# Side-chain replacements in a minibinder for a transporter substrate-binding protein

The starting design is a largely helical, 94-residue minibinder that sits against a transporter substrate-binding domain-containing protein from Micrococcales. All structures and binding effects described here are computed, and none has been measured.

Target sequence, possibly one domain of the protein: MALAGILLLTACTSIPADAAGTSDRVRGGELRAGITHNPPWTDTSSGEPTGAEVALVESLARALDARVEWVEGSEAVLADALHEGELDMAVGGFTDDTPWTDQAAVTAVYREVRNDRGVTEKHVMLTRPGENRFLVTVEDHLRENGADR

Starting binder sequence: MEKEEFEKLKERAEKNKKKAEELGIDLKEYAGDLYNEDKIEEEVEKAMEEGKDGFNILQSKVDDAEYEIAKKEGDKEKLKKLKKKYLKMLFPLQ

Here is the predicted structure of the unmutated complex.
């Protein structure tokens, strides 16, 4: 009988990972951010993006030592670009009932607002699917800088 | 924005609704009330009250419906054309 000390490695906890290495690529580089026009959250009418969610993405990029590369599009096209890995994240007043969950990862709700129809909107951002470390990075930033308590 | 531009968007929305029904696509998931039970006219009228911003938002929803239809049709060349048409890189002004 051979007595073997078998060390069973149980992977009981996983560190969030990026299937395509988004967090490492973005640090010190470019953050590819999709934007759709939806004032007051995002305003692209002047060619220079502005709005509350633009400020949040730009502060995120600063924390990562990245510059933001903005790409404007409609929601479906941005979701497809995320799915294809052509963008890292997208903003434009997305809410937690977004239909893009099969093409994009969705952050935790970071802000609640009451719209002009009296409905409470729960705001999220979208990220490239499978980039879980990047998703957590975005969520942590939003919790610290964008959360409406 | 001129009423004629809104009428063109309305006509595009009606075409999208008919095409989506033929393909079994639920556009309400992508554009909310615009495609909900014959509310296209009502949504266009609301957008007209908001001028250029209303036009841009309505156009974005109509473009999204067109994109989703092309996805269901499996037309990869059309999807490339639409993505090129509907994505625009923005540069900060100096």

The binder's helices 4 and 5 meet the target's S74 and the helix that follows it, including A76, V77 and D80. The binder's closing loop runs beside the target strand from E69 to E72, while its helix 2 rests against target P99 and W100. Each variant is built from and compared with the baseline, the best design so far.

## Y67→L and K88→A

What happens when Y67→L in helix 4 is combined with K88→A in the closing loop?

The pair is strongly disfavored by the calculation. In the baseline, binder Y67 lies across target A76, V77 and D80 and hydrogen-bonds to D80, while binder K88 pairs its backbone with that of target E72. The variant cannot be placed reliably on the target. Alanine can still make backbone bonds, whereas leucine lacks tyrosine's ring and hydroxyl, so Y67→L is the likelier cause, though it is not tested alone.

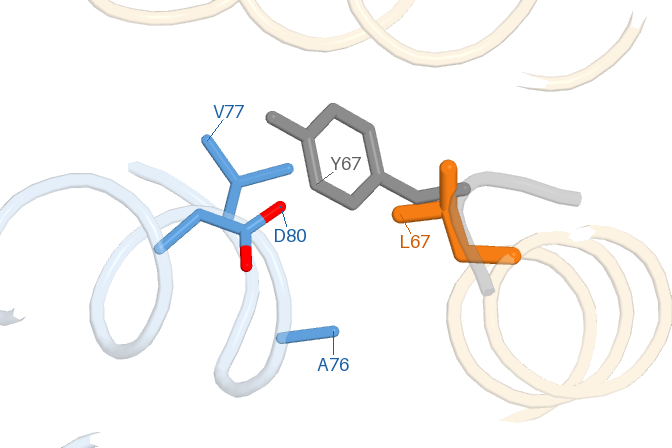
Y67→L beside target A76, V77 and D80, with the old side chain gray, the new one orange and target residues blue. In every panel, a dashed line is a polar contact in that particular model; the discussion ignores those that don't recur across predictions.

## Y86→M

How does Y86→M in helix 5 fare?

The calculation favors it, and it becomes the baseline. Both side chains touch target V77, so the contacts alone do not explain the gain. Flexible, nonpolar methionine may fit against the small valine more easily than a rigid ring does.

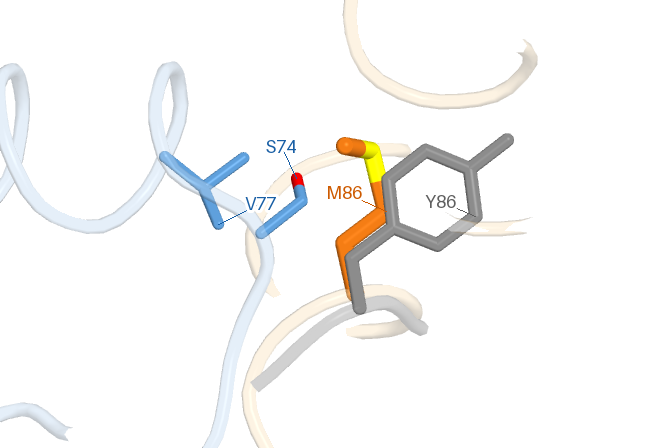
Y86→M near target S74 and V77.

## K88→W

What does K88→W do in the closing loop?

This replacement is disfavored, so lysine stays. Tryptophan keeps the backbone pairing with target E72 and adds packing and further hydrogen bonding to that residue. The added contacts leave the decline unexplained, though covering a charged glutamate with a bulky ring may carry a cost.

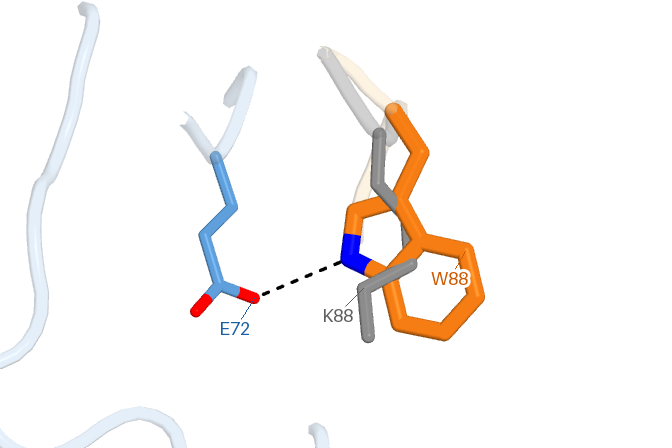
K88→W next to target E72.

## D64→E

Does the extra length of D64→E matter in helix 4?

It is heavily disfavored. Binder D64 nestles against target S74, E75 and A76, hydrogen-bonding to the serine and to the backbone of E75 and A76. With glutamate, no dependable bound arrangement emerges. Aspartate appears to cap the start of the target helix, where backbone NH groups need partners, and a longer side chain probably overshoots them.

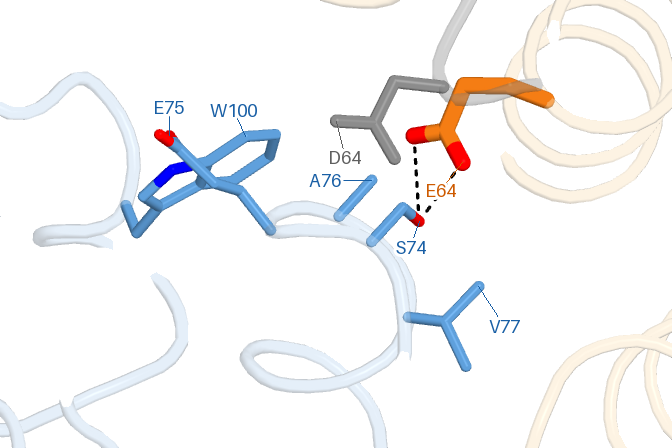
D64→E with target S74, E75, A76, V77 and W100.

## D64→G

And if D64→G removes that side chain?

The calculation again disfavors the variant by a wide margin, and its position on the target is uncertain. Glycine has no side chain to bond with target S74 or the neighboring backbone. This suggests that avoiding crowding is not enough and that aspartate's bonds themselves matter.

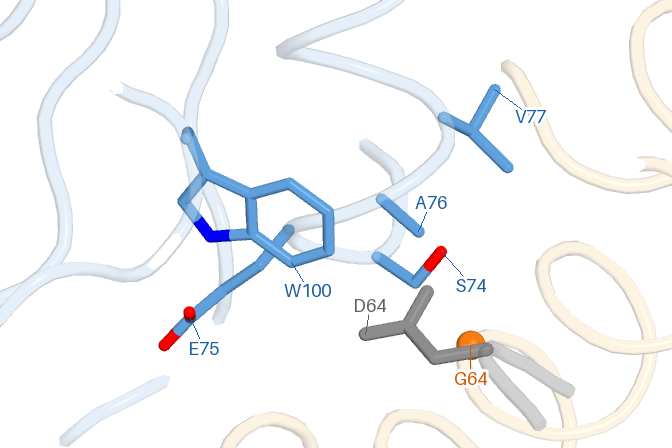
D64→G with target S74, E75, A76, V77 and W100.

## D64→Q and M86→Y

What comes of D64→Q together with M86→Y, a return to tyrosine in helix 5?

The combination is strongly disfavored. No trustworthy complex is predicted, so neither the bonds around target S74 nor the contact with target V77 can be followed. Tyrosine is already the less favored choice at binder position 86. Glutamine, longer than aspartate and uncharged, plausibly adds to the damage, in line with the other replacements at position 64.

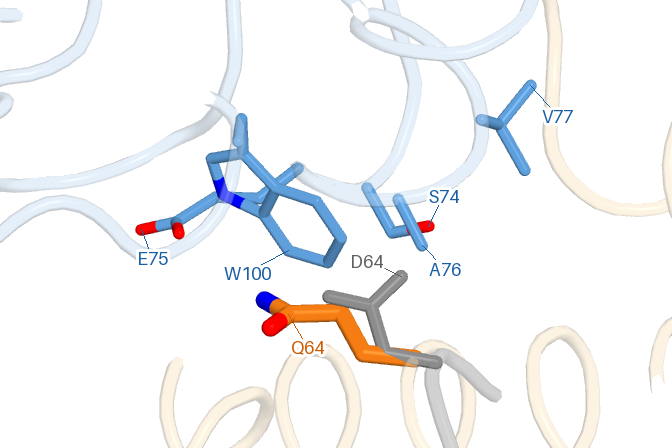
D64→Q with target S74, E75, A76, V77 and W100.

## D33→P

How does the design respond to D33→P in the loop after helix 2?

The calculation is essentially indifferent, and aspartate stays. Although binder D33 forms a salt bridge with target R117 in the starting model, it has no lasting target contact in the current baseline. Proline has none either, which may explain the tolerance.

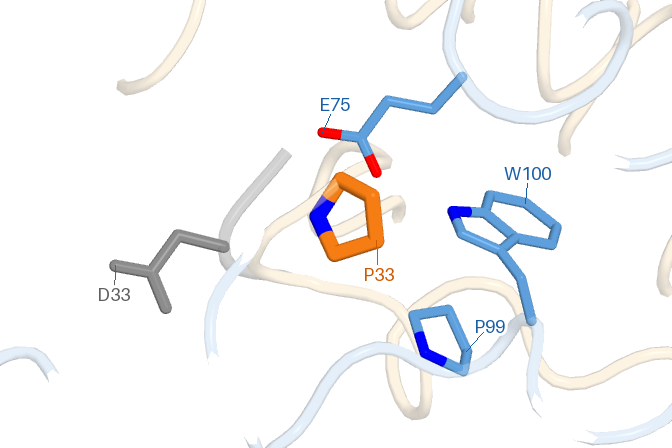
D33→P near target E75, P99 and W100, with the old binder laid onto the new pose.

## E68→D

What is the effect of shortening an acid in helix 4 with E68→D?

The shorter form is disfavored. Binder E68 leans on target W100, which aspartate apparently cannot reach. Binder Y67 also loses contact with target A76, and a new salt bridge between binder K71 and target D80 seems too little to compensate. Since the charge is unchanged, length is the likely issue.

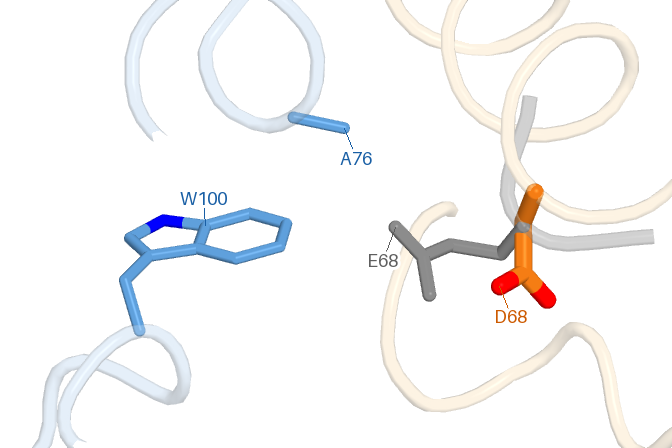
E68→D near target A76 and W100.

## N56→T and Y67→A

How do N56→T and Y67→A, both in helix 4, perform together?

The calculation disfavors them. Binder position 56 loses its faint contact with target H37. At position 67, alanine only grazes target A76 and V77 and gives up the hydrogen bond to target D80. Binder K83 and L90 gain packing against target D80 and T44, respectively. Losing the ring probably outweighs those gains, but the replacements are not separated.

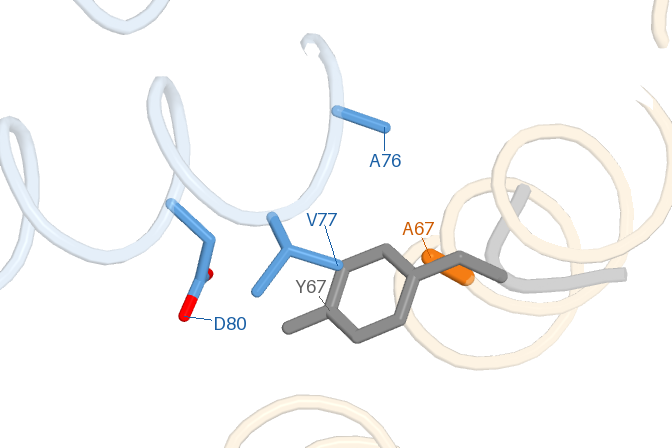
Y67→A beside target A76, V77 and D80.

## L90→S

What follows from L90→S in the closing loop?

Serine is disfavored. It retains the backbone hydrogen bond to target W70 but loses leucine's packing against target P49, W70 and E72. Backbone pairing along this strand therefore seems to benefit from a nonpolar side chain covering the adjacent surface.

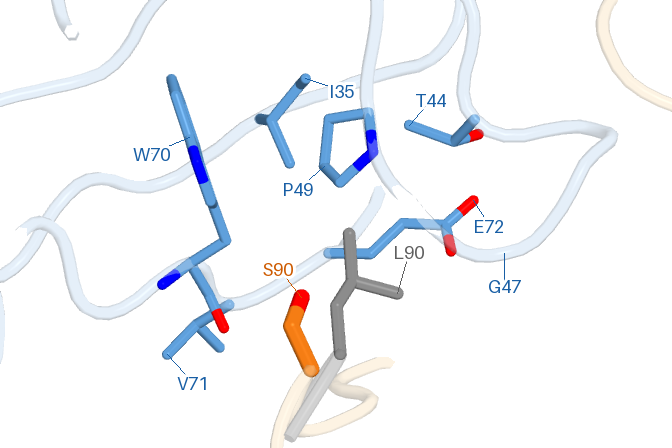
L90→S among target residues including T44, P49, W70 and E72.

## K52→E

Does reversing a charge in helix 4 with K52→E make a difference?

It is neither favored nor disfavored, and lysine is kept. Binder K52 only brushes target S45, and glutamate makes no persistent contact, so charge here seems to count for little in this baseline.

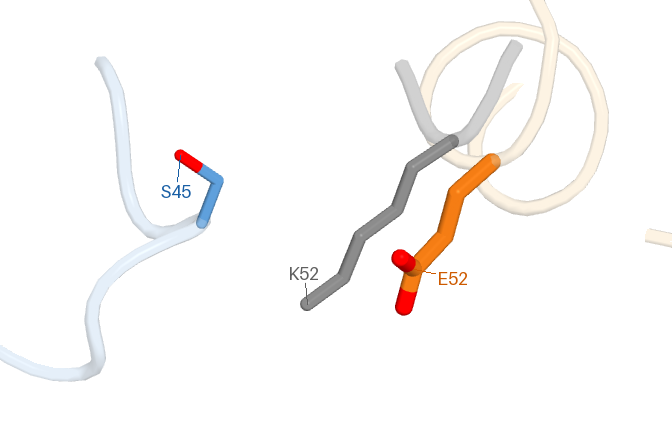
K52→E near target S45.

## D38→E

What about D38→E in a binder loop?

The calculation rates it about level with the baseline, which stands. Neither acid engages the target consistently. Binder D64 loses its packing against target E75, with little apparent consequence.

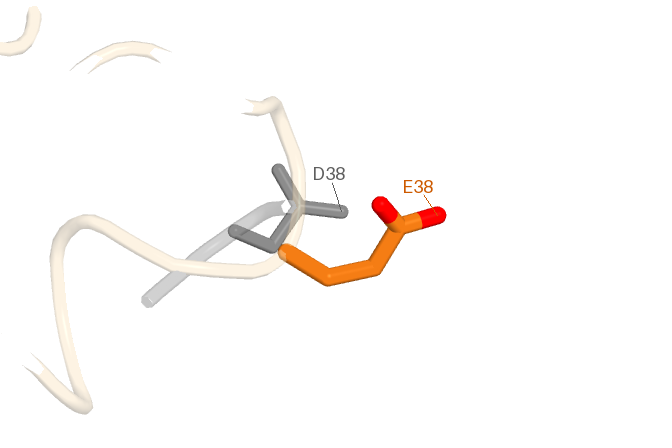
D38→E, with no target residue close enough to be drawn.

## S60→E and M86→R

What happens when S60→E in helix 4 and M86→R in helix 5 introduce charges?

This variant is sharply disfavored. Binder S60 lightly touches target T36 and S74, whereas glutamate presses against S74. Arginine, like methionine, contacts target V77. Despite some added packing elsewhere, binder D53 loses its hydrogen bond to target H37, and binder D64 loses its packing against target S74 and its bond to the target E75 backbone. Glutamate may disturb the nearby D64, and arginine may suit valine poorly, but neither effect is isolated.

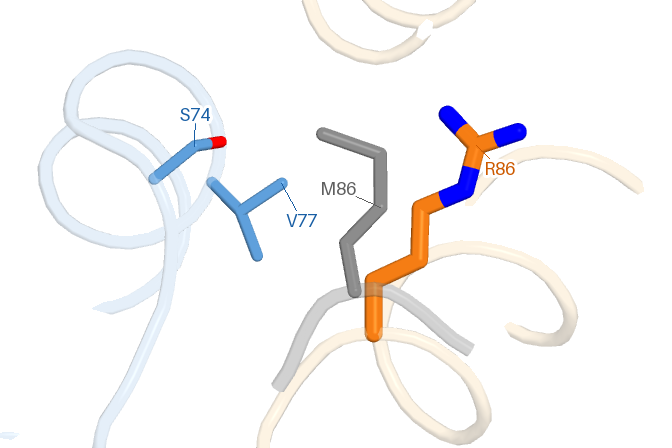
M86→R near target S74 and V77.

## S60→N and M86→Y

How do S60→N and M86→Y compare at those same positions?

The calculation has no clear preference, so the baseline is retained. Asparagine turns serine's light touches into a hydrogen bond with target T36 and packing against target S74. Tyrosine still meets target V77, and binder L90 gains contact with target T44. Because tyrosine alone is less favored than methionine, asparagine may be offsetting its cost.

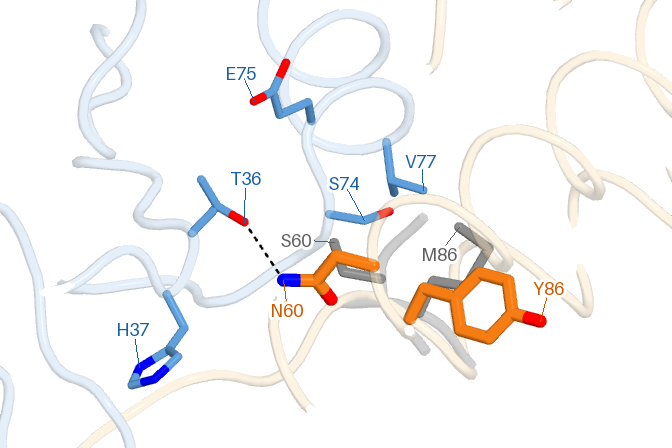
S60→N and M86→Y with target T36, H37, S74, E75 and V77.

## N56→L

What does the nonpolar replacement N56→L do in helix 4?

Leucine is favored by the calculation and joins M86 in the baseline. Where asparagine only skims target H37, leucine settles against both H37 and S45. Binder K52 now also rests against target S45 and hydrogen-bonds to its backbone. Leucine's larger nonpolar surface probably fills space beside these target loops that asparagine and threonine leave open.

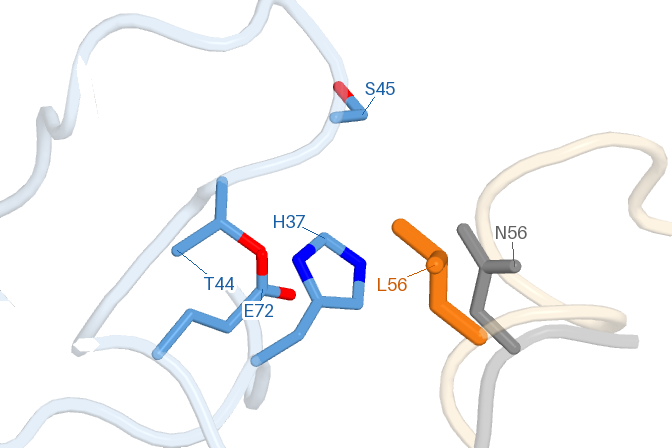
N56→L with target H37, T44, S45 and E72.

## E29→K and D63→E

How does E29→K in helix 2 fare alongside D63→E in helix 4?

The pair is favored, and both are carried forward. Binder position 29 contacts target P99 before and after, and position 63 remains at the fringe of target S74. Binder D64 and E68 lose packing against target S74 and A76, respectively, so the contacts do not account for the gain. Lysine may complement this acidic target surface, but neither replacement can be credited alone.

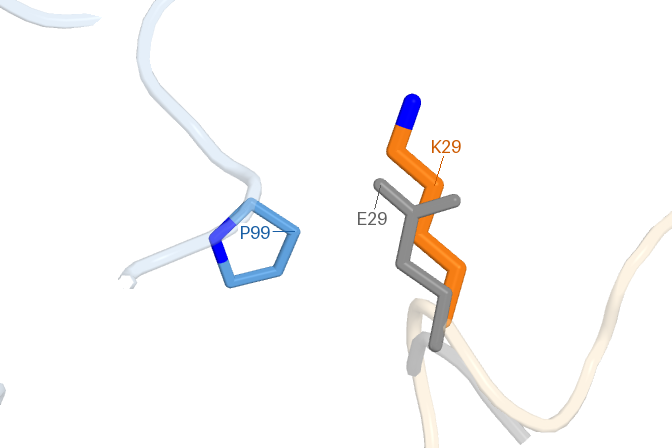
E29→K beside target P99.

## Y67→N

What results from placing a small polar residue in helix 4 with Y67→N?

The calculation strongly disfavors it and finds no reliable placement for the binder. Asparagine can form hydrogen bonds, but it is probably too short to cover target A76 and V77 while reaching D80 as tyrosine does.

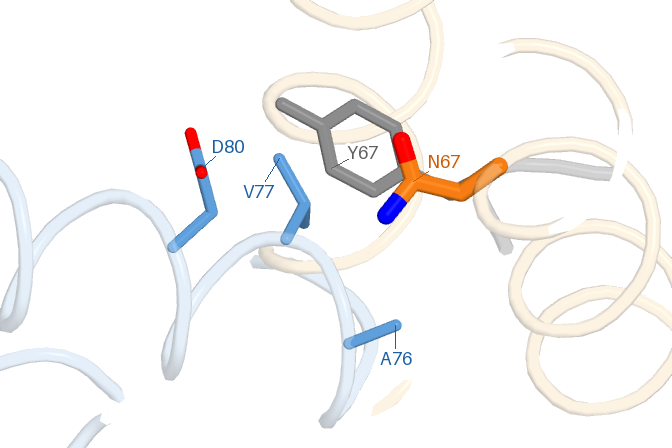
Y67→N near target A76, V77 and D80, with the variant laid onto the earlier design's pose.

## The resulting design

The best design overall carries E29→K, N56→L, D63→E and Y86→M. It is strongly favored over the start, and its interface is predicted with confidence.

Final binder sequence: MEKEEFEKLKERAEKNKKKAEELGIDLKKYAGDLYNEDKIEEEVEKAMEEGKDGFLILQSKVEDAEYEIAKKEGDKEKLKKLKKKMLKMLFPLQ

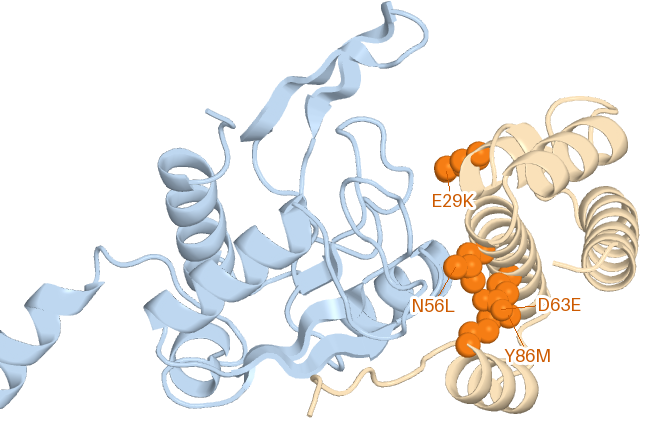
The whole final complex, with the target pale blue, the binder pale orange and side chains that differ from the start as orange spheres.

## What this target wants from a binder

The predictions favor an interface built around binder D64 and Y67: a short acid at the start of the target helix, and a ring that covers target A76 and V77 while its hydroxyl reaches D80. Around these, they prefer nonpolar binder side chains, with L56 against target H37 and S45, M86 against target V77, and L90 against target P49 and W70. Binder position 68 does better with enough length to reach target W100, and binder positions 88 and 90 supply backbone pairing with the target strand. Binder K29 and E63 are favored as a pair.

The predictions argue against resizing binder D64, replacing Y67 with a smaller residue, shortening E68 or L90, putting tryptophan at position 88, or combining E60 with R86. The loop replacements tried at binder positions 33 and 38 make little predicted difference.